# Mutating an antibody Fv against a primate CUB domain-containing protein

The target, a primate CUB domain-containing protein (possibly a single domain of it): MRLSRAFAWPLLCSIATTVKAPFATAPSDCGGHYTDEYGRIFNYAGPKTECVWIIELNPGEIVTVAIPDLKGFACGKEYVEVLDGPPGSESLDRICKAFSTFYYSSSNIITIKYSREPSHPPTFFEIYYFVDAWSTH

The starting Fv: VH: QVQLVQSGAEVKKPGASVKVSCKASGYTSNLKIIEWVRQAPRQGLEWMGEILLDRPAKRLNQKFKDRVTMTRDTSTSTVYMELSSLRSEDTAVYYCARYKVGVGFDYWGQGTLVTVSS VL: DIVMTQTPLSLSVTPGQPASISCRSSQSLLVAPGVNLLYWYLHKPGQPPQLLIYEGSNRASGVPDRFSGSGSGTDFTLKISRVEAEDVGVYYCMQYLQYPVTFGGGTKVEIK

Structure prediction before any mutation:
């Protein structure tokens, strides 16, 4: 009974558990699963090069993702990708620059991916998500 | 230029409620995050919660969850913090502040003194 | 909750002399190489708090270069290279990594 589908999970957590590298053990891991109606996602500061955050609200709710900026991102060496649904879903965008950029899901799930070249250190970001206004009525 | 203008000082009795307003202007960001922080006499700063002006999203300090309500009026660009069941230890200056992503609480309201006395 | 511990509780400083304030967090605030979610504020008498340092070591707009922040992980320091009369007030560190947002207990700086 192993992992399965819906997930690129193994990729994310396939672990370069070589996190034995000491420095930057961030409190948030390389990825995660978020169910609060409002939250913040910070980038992972460790050795893994691909991270996936899954935002899953209640059925019938729509997720809004806000990316205020991606300051300091090295285009061509790292990016953020937003998927409309679970891992493997259609990409809404793949970006290395943002200024007050918003994405909207078609369902209750949206996925955020971060990817970087192994030689490029991770760049910090803050990404916000919240339930869409109309879906709370 | 961002400005945060708060409502005036209030005097309340124990058990009452107070509602402090914070009107925001001059924002250029599409993500308007407003923080509420208080300071009791001879005490430190204490975070009460945050609310988005332009989205139905907020996060309250669980210390106050049953006594704090935060609301917004987008038509007047105003957020509100209401504290109920007031006690003498709620006497404090209440501040709203803007969180600028990647920077911090860079603009603060002038403060609202709330005095709770019998 | 992340506990923020400041020392000393107060400083009395001769004008022109340096001052140093320590802040320790109960958990690491490091979120990326060189990025700690630690902030320093000055609360002057009669004014709202003022942001001095953001993300551990960056000076906020308009803050004089005599203020500097350093440290990483759990141990942070605010330094004032030469204290001036206008620097009087209470200094607070803050973490923005986890809810609830928490402040240090404050360090009062006075002129001798």
């Amino acid at each position: 009974m192993r992992l399965s589908r819906a997930f690129a999970w193994p990729l994310l957590c396939s672990i370069a558990t070589t996190v034995k590298a000491p420095f930057a053990t961030a409190p948030s891991d390389c990825g995660g699963h978020y169910t609060d109606e409002y939250g913040r996602i910070f980038n992972y500061a460790g050795p893994k090069t691909e991270c996936v955050w899954i935002i899953e609200l209640n059925p019938g709710e729509i997720v809004t993702v806000a990316i205020p900026d991606l300051k300091g991102f090295a285009c061509g060496k790292e990016y953020v990708e937003v998927l409309d649904g679970p891992p493997g879903s259609e990409s809404l965008d793949r970006i290395c620059k943002a200024f007050s950029t918003f994405y909207y899901s078609s369902s209750n799930i949206i996925t955020i991916k971060y990817s970087r070249e192994p030689s490029h250190p991770p760049t910090f970001f803050e990404i916000y998500y919240f339930v869409d206004a109309w879906s709370t009525h | 230029q961002v400005q945060l203008v708060q409502s005036g000082a209030e005097v309340k009795k124990p058990g009452a409620s107070v509602k402090v307003s914070c009107k925001a202007s001059g924002y250029t960001s599409n993500l308007k995050i407003i923080e509420w922080v208080r300071q009791a006499p001879r005490q430190g700063l204490e975070w009460m919660g945050e609310i988005l002006l332009d989205r139905p999203a907020k996060r309250l300090n669980q210390k106050f969850k049953d006594r704090v309500t935060m609301t917004r009026d987008t038509s007047t660009s105003t957020v509100y913090m209401e504290l109920s069941s007031l006690r003498s230890e709620d006497t404090a200056v209440y501040y709203c502040a803007r969180y600028k992503v990647g920077v911090g609480f860079d603009y603060w309201g002038q403060g609202t003194l709330v005095t709770v006395s019998s | 909750d992340i506990v923020m511990t400041q020392t000393p509780l107060s400083l009395s400083v001769t004008p022109g002399q340096p001052a140093s304030i320590s802040c320790r967090s109960s958990q690491s605030l490091l979120v990326a190489p060189g990025v700690n979610l630690l902030y320093w504020y000055l609360h002057k008498p009669g004014q709202p708090p003022q942001l001095l340092i953001y993300e551990g070591s960056n000076r906020a707009s308009g803050v004089p270069d005599r203020f500097s922040g350093s440290g990483s992980g759990t141990d942070f320091t605010l330094k004032i290279s030469r204290v001036e009369a206008e620097d009087v007030g209470v200094y607070y560190c803050m973490q923005y990594l986890q809810y609830p947002v928490t402040f240090g207990g404050g360090t009062k700086v006075e002129i001798k």

Antibody residues are marked HC (heavy chain) or LC (light chain), and unmarked residues are the target's. Numbering is sequential along each chain.

The site lay mainly on strands rich in aromatic residues. The HC loops covered Tyr38, Phe102, Tyr128 and Phe130, while the LC loops covered Phe42 and Phe124. Asp36, Arg40 and Glu126 offered charged partners. All structures and outcomes here came from computation, with nothing measured in a laboratory. Each mutant was built on and compared with the working design, the best sequence up to that point.

1. LC Glu55→Asp and LC Tyr96→Arg were made together. The glutamate sat near the like-charged Glu126, and the tyrosine lay against Arg40, hydrogen-bonding to it through its backbone. Predicted affinity was far lower. The mutant could not be placed reliably on the target, so its contacts were unknown. Repulsion between the new arginine and Arg40 was a plausible cause, though neither mutation was tested alone.

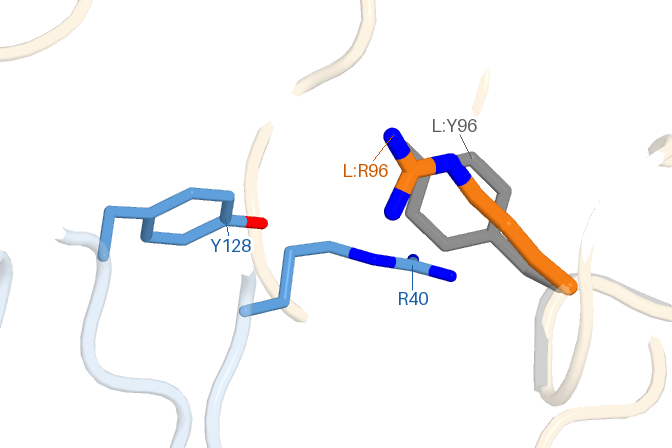
LC Tyr96→Arg laid onto the earlier pose near Arg40 and Tyr128, with the old side chain gray, the new one orange and target residues blue. Each close-up shows one of several predicted models, with close polar atoms joined by dashes; the text follows the consensus of the predictions, so the two can differ.

2. HC Leu31→Ile altered a CDR-H1 residue that touched Ala66, Tyr128 and Phe130. Predicted affinity stayed about the same, and leucine was retained. Isoleucine kept Ala66 and exchanged the two aromatic rings for Pro68, so one hydrophobic contact may have compensated for the others.

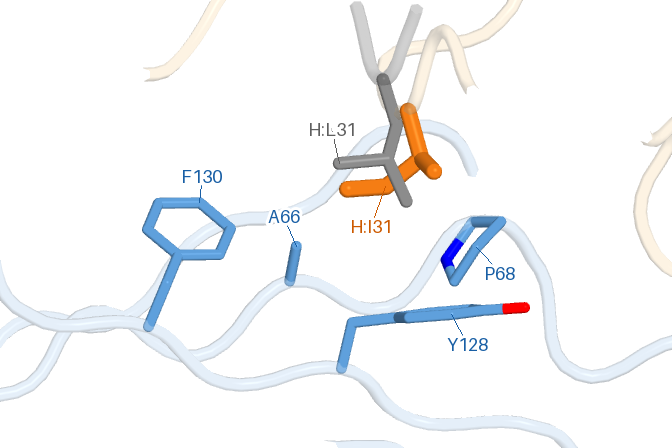
HC Leu31→Ile with Ala66, Pro68, Tyr128 and Phe130.

3. LC Val31→Tyr enlarged a CDR-L1 side chain resting on Phe124. The mutant had lower predicted affinity and was dropped. Tyrosine kept Phe124, reached Pro27, Phe42 and Asn43, and hydrogen-bonded to the backbone of the last two. However, LC Ala32 left Phe124, LC Pro33 left Pro122, and HC Arg59 lost its salt bridge to Asp36. Accommodating the ring apparently cost more than its contacts returned.

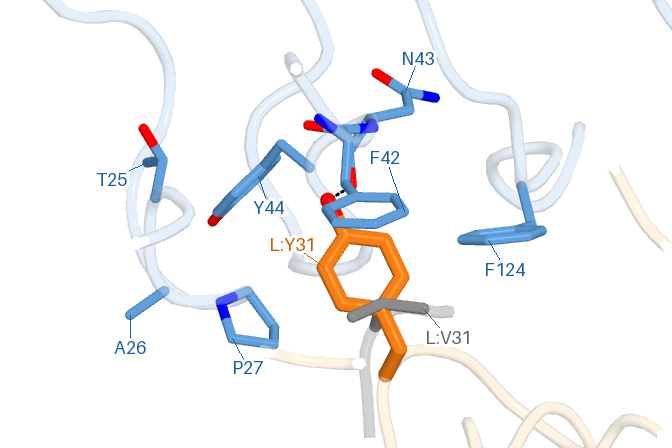
LC Val31→Tyr with Pro27, Phe42, Asn43 and Phe124.

4. HC Asn30→His changed a CDR-H1 residue lying against Ser100 and Phe102. This made little difference to predicted affinity, so asparagine stayed. Histidine touched the same pair, suggesting that its ring offered no advantage over the amide.

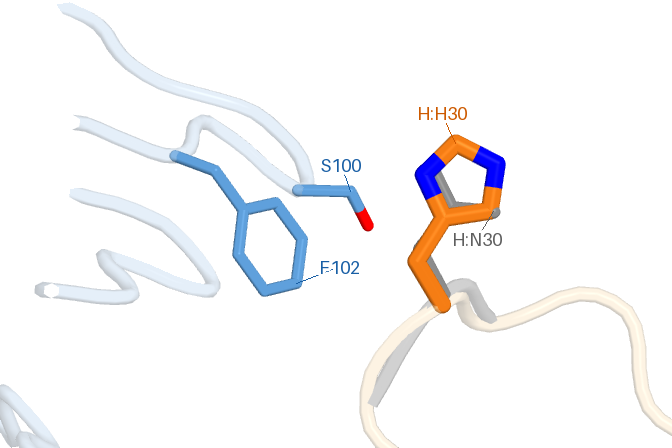
HC Asn30→His beside Ser100 and Phe102.

5. HC Asn30→Asp, again beside Ser100 and Phe102, was paired with LC Tyr99→Asn, which removed a CDR-L3 ring that touched and hydrogen-bonded to Arg40. Predicted affinity held level, and neither was kept. Aspartate preserved the old contacts, whereas the new asparagine found no stable partner. HC Arg59 lost its bonds to Asp36 and the Tyr38 backbone and came near the like-charged Arg40. The contacts did not explain why these losses were tolerated.

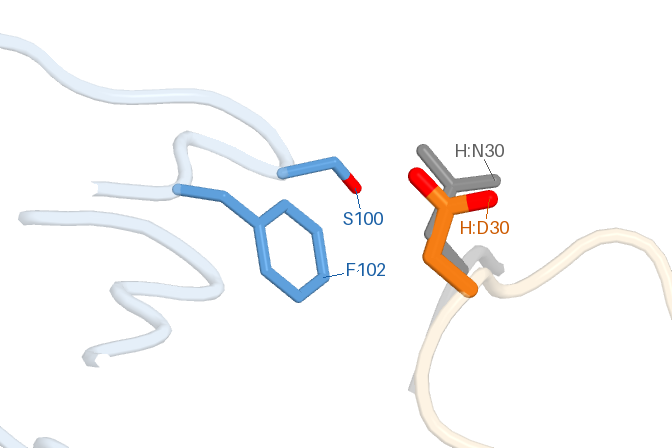
HC Asn30→Asp beside Ser100 and Phe102.

6. HC Ser29→Arg lengthened a CDR-H1 residue that had no consistent contact with the target. With predicted affinity essentially unchanged, serine remained. Arginine only grazed Ser100, probably too lightly to matter.

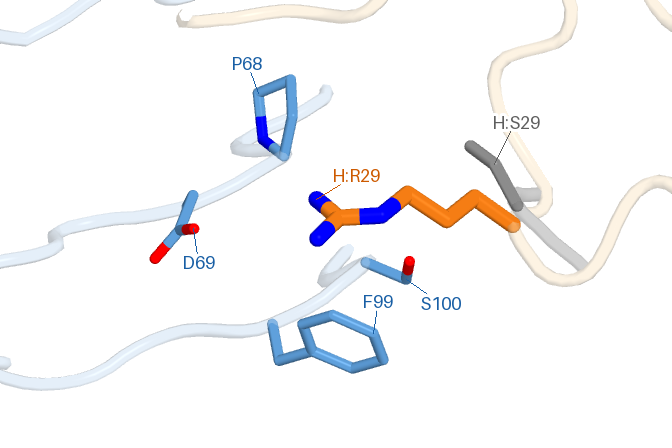
HC Ser29→Arg with Pro68, Asp69, Phe99 and Ser100.

7. HC Arg55→Tyr replaced a CDR-H2 side chain that leaned on Phe102 and Phe130. Predicted affinity was higher, and this mutant became the working design. Tyrosine met the same two phenylalanines. A neutral aromatic ring likely suited this hydrophobic patch better than a charged group, which is costly to withdraw from water.

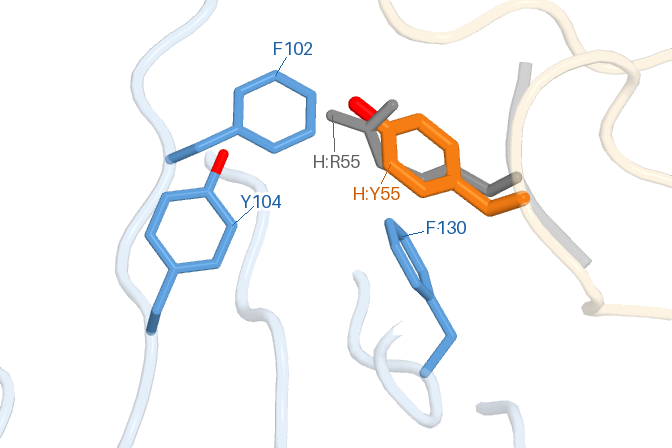
HC Arg55→Tyr with Phe102, Tyr104 and Phe130.

8. HC Leu31→Met put an unbranched chain where leucine touched Ala66, Tyr128 and Phe130. The result was lower predicted affinity, so leucine stayed. Methionine held only Tyr128, although LC Gln98 picked up Pro27 elsewhere. Since isoleucine had been tolerated, this position may prefer a compact, branched shape to a flexible one.

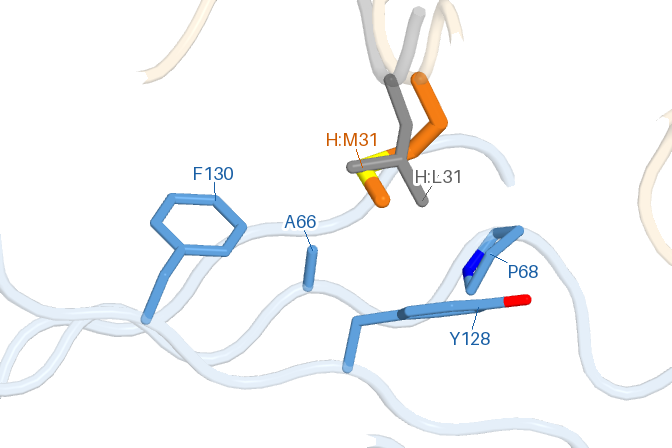
HC Leu31→Met with Ala66, Pro68, Tyr128 and Phe130.

9. HC Ala57→Gly removed a CDR-H2 methyl group that contacted Tyr38 and Phe130. Predicted affinity came out higher, and the mutation joined HC Tyr55 in the working design. Glycine merely brushed Tyr38 and HC Leu31 lost Phe130, but LC Tyr96 gained another hydrogen bond to Arg40. Local packing did not explain the gain; glycine's backbone freedom may have let the interface settle differently.

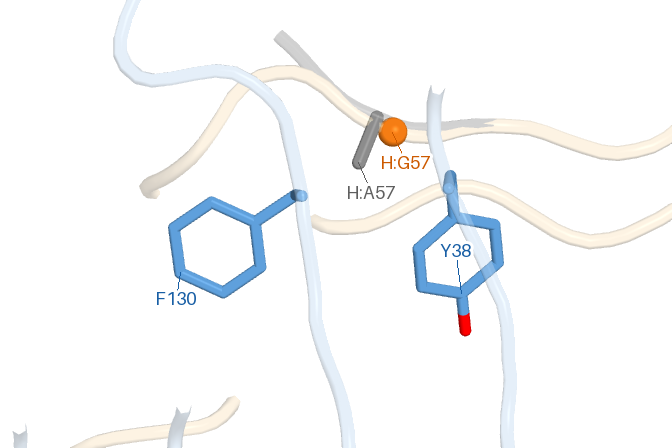
HC Ala57→Gly beside Tyr38 and Phe130.

10. LC Tyr96→Phe deleted the hydroxyl of a CDR-L3 residue that now held Arg40 by packing and by both side-chain and backbone hydrogen bonds. Predicted affinity was similar, and tyrosine was retained. Phenylalanine kept the packing and backbone bond, suggesting that the hydroxyl was dispensable. Elsewhere, HC Arg59 stopped resting on Tyr38 and HC Gly102 lost its bond to Glu126, perhaps offset by LC Glu55 no longer lying near that acid.

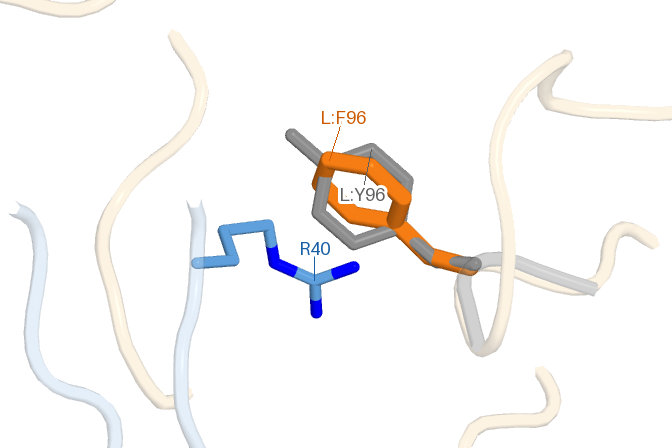
LC Tyr96→Phe beside Arg40.

11. LC Pro33→Thr exchanged the CDR-L1 proline that sat against Pro122. No clear change in predicted affinity followed, and the mutant was set aside. Threonine made no lasting target contact, so the packing between the prolines probably contributed little.

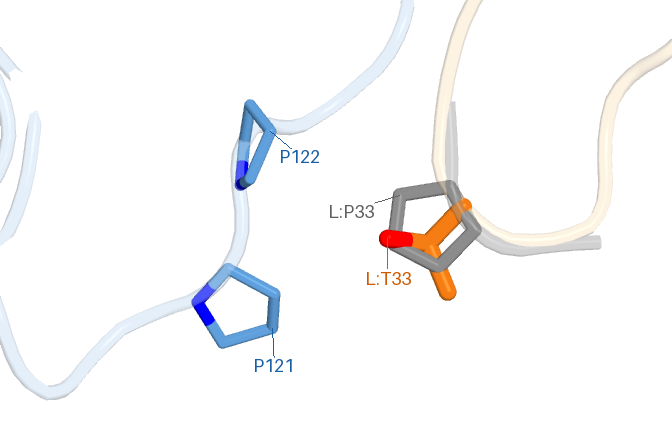
LC Pro33→Thr near Pro121 and Pro122.

12. HC Tyr55→Ala removed the ring lying on Phe102 and Phe130, while LC Leu30→Phe enlarged a CDR-L1 residue that skimmed Ala45. The pair gave lower predicted affinity and was discarded. Alanine kept only Phe130, and the new phenylalanine still hardly reached Ala45. The antibody shifted on the target, and LC Tyr96 lost its side-chain bond to Arg40. Losing the HC ring was the likelier cause, but the two effects were not separated.

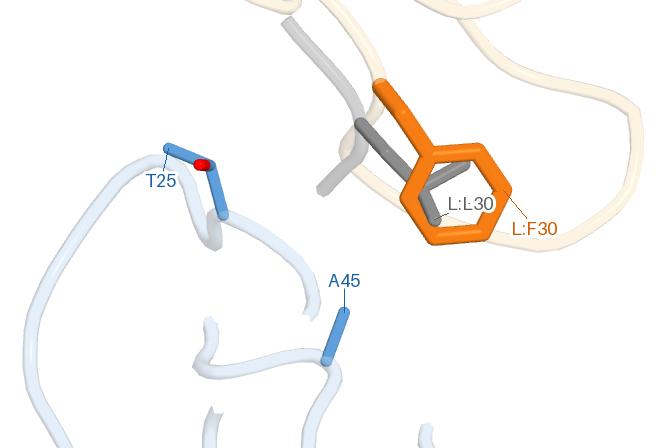
LC Leu30→Phe near Thr25 and Ala45.

13. HC Gly102→Tyr in CDR-H3 was combined with LC Pro33→Asn. The glycine's backbone had hydrogen-bonded to Glu126, and the proline had touched Pro122. Predicted affinity was higher, and both entered the working design. Tyrosine kept the original bond, added hydrogen bonds to the backbone of Asp69 and Glu126, and nestled against Asp69, Lys71, Phe124, Phe125 and Glu126. Backbone-to-backbone bonds formed from LC Asn33 to Pro122 and from LC Ala32 to Asn43. HC Asn30 also bonded to Ser100 and LC Leu30 settled on Ala45, while LC Leu97 left Pro27 and Phe42. Filling unused space and seating CDR-L1 more closely could both have helped, so neither mutation could be credited alone.

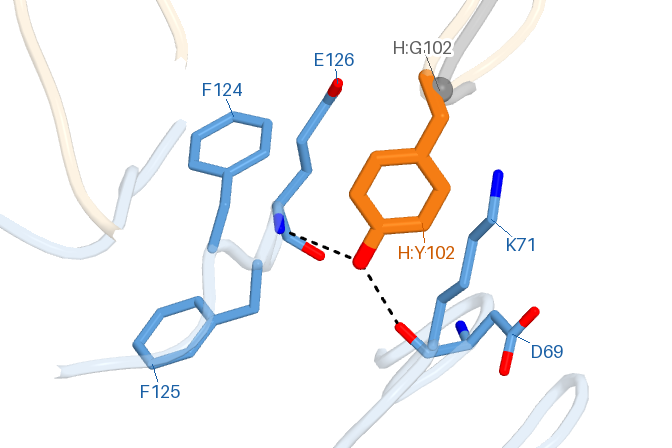
HC Gly102→Tyr with Asp69, Lys71, Phe124, Phe125 and Glu126.

14. LC Leu37→Ile moved the branch point of a CDR-L1 side chain touching Phe42 and Phe124. Predicted affinity scarcely moved, and leucine stayed. Isoleucine reached both rings, while LC Leu97 replaced LC Tyr96 against Phe42. Either isomer seemed able to cover this hydrophobic patch.

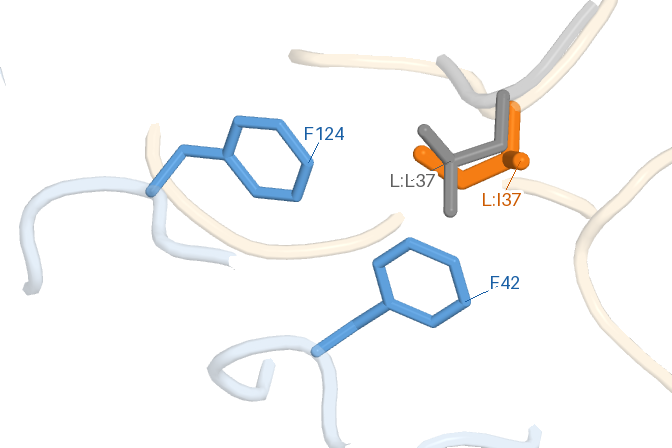
LC Leu37→Ile beside Phe42 and Phe124.

15. LC Ala32→Trp added bulk to a CDR-L1 residue that touched Asn43, Pro122 and Phe124 and made backbone-to-backbone hydrogen bonds with Asn43 and Tyr44. The mutant's predicted affinity was far lower, and it was rejected. Tryptophan spread over Asn43 to Ala45 and Pro122 to Phe124, but both backbone bonds disappeared. HC Asn30 also lost its bond to Ser100, HC Tyr99 its packing with Glu126, and HC Tyr102 its contact with Lys71. The large ring probably wedged the loop's backbone away from the target.

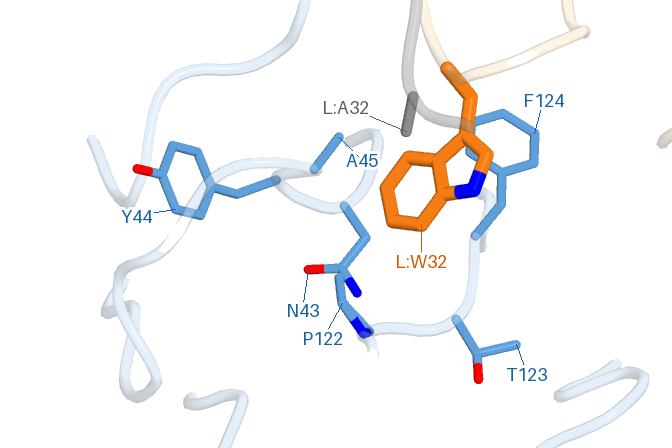
LC Ala32→Trp, with the earlier antibody laid onto the new pose, near Asn43, Tyr44, Pro122 and Phe124.

16. HC Arg59→Gly removed a CDR-H2 side chain that lay against Asp36 and Tyr38, forming a salt bridge with the former and a hydrogen bond to the latter's backbone. Predicted affinity was about the same, and arginine was kept. Glycine hardly reached Tyr38, and LC Tyr96 and LC Tyr99 lost their side-chain bonds to Arg40. The contacts left this tolerance unexplained, though polar bonds that compete with water often yield little net benefit.

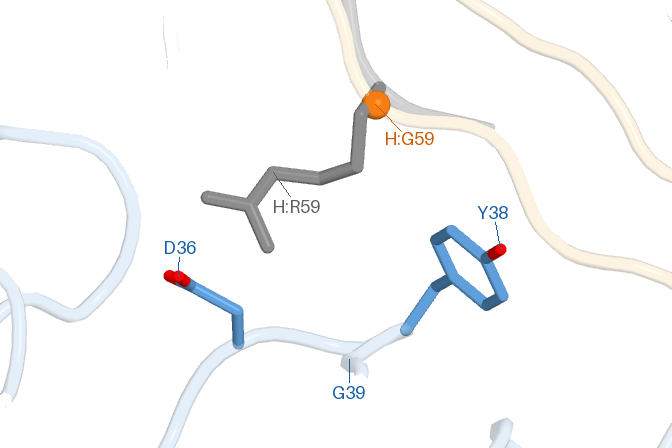
HC Arg59→Gly with Asp36, Tyr38 and Gly39.

The best design overall carried HC Arg55→Tyr, HC Ala57→Gly, HC Gly102→Tyr and LC Pro33→Asn. Its predicted affinity was far higher than that of the starting Fv, and its interface was modelled with confidence.

Its sequence: VH: QVQLVQSGAEVKKPGASVKVSCKASGYTSNLKIIEWVRQAPRQGLEWMGEILLDYPGKRLNQKFKDRVTMTRDTSTSTVYMELSSLRSEDTAVYYCARYKVYVGFDYWGQGTLVTVSS VL: DIVMTQTPLSLSVTPGQPASISCRSSQSLLVANGVNLLYWYLHKPGQPPQLLIYEGSNRASGVPDRFSGSGSGTDFTLKISRVEAEDVGVYYCMQYLQYPVTFGGGTKVEIK

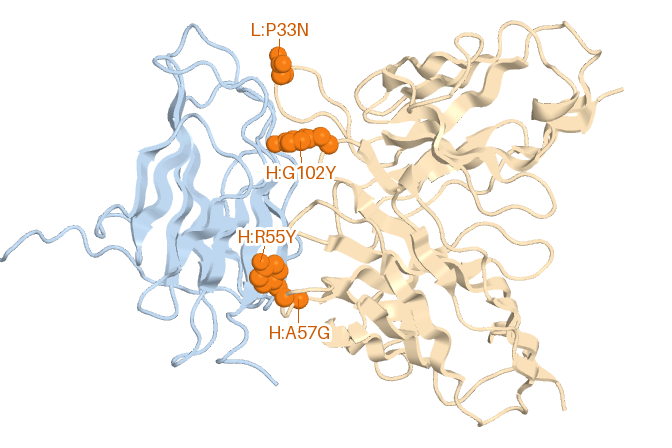
The whole final complex, with the target pale blue, the antibody pale orange and side chains that differ from the start as orange spheres.

Against this target, the predictions favored an aromatic ring at HC 55 to meet Phe102 and Phe130, glycine at HC 57, and branched hydrophobic residues at HC 31 and LC 37. They also favored, as a pair, tyrosine at HC 102 reaching from Asp69 to Glu126 and asparagine at LC 33 with its backbone bonded to Pro122. HC Glu50 and HC Leu52 on Tyr38, HC Ile33 and HC Val101 on Tyr128, and HC Tyr99 on Glu126 belonged to both the starting and final interfaces but were never varied. HC 30 accepted other polar residues, and the salt bridge from HC 59 appeared optional.

The predictions disfavored bulky rings at LC 31 and especially LC 32, where small side chains seemed to let the loop lie close to the target. They also disfavored methionine at HC 31 and, on the evidence of a double mutant only, arginine at LC 96 facing Arg40. Added contacts were a poor guide by themselves when they came at the cost of the surrounding fit.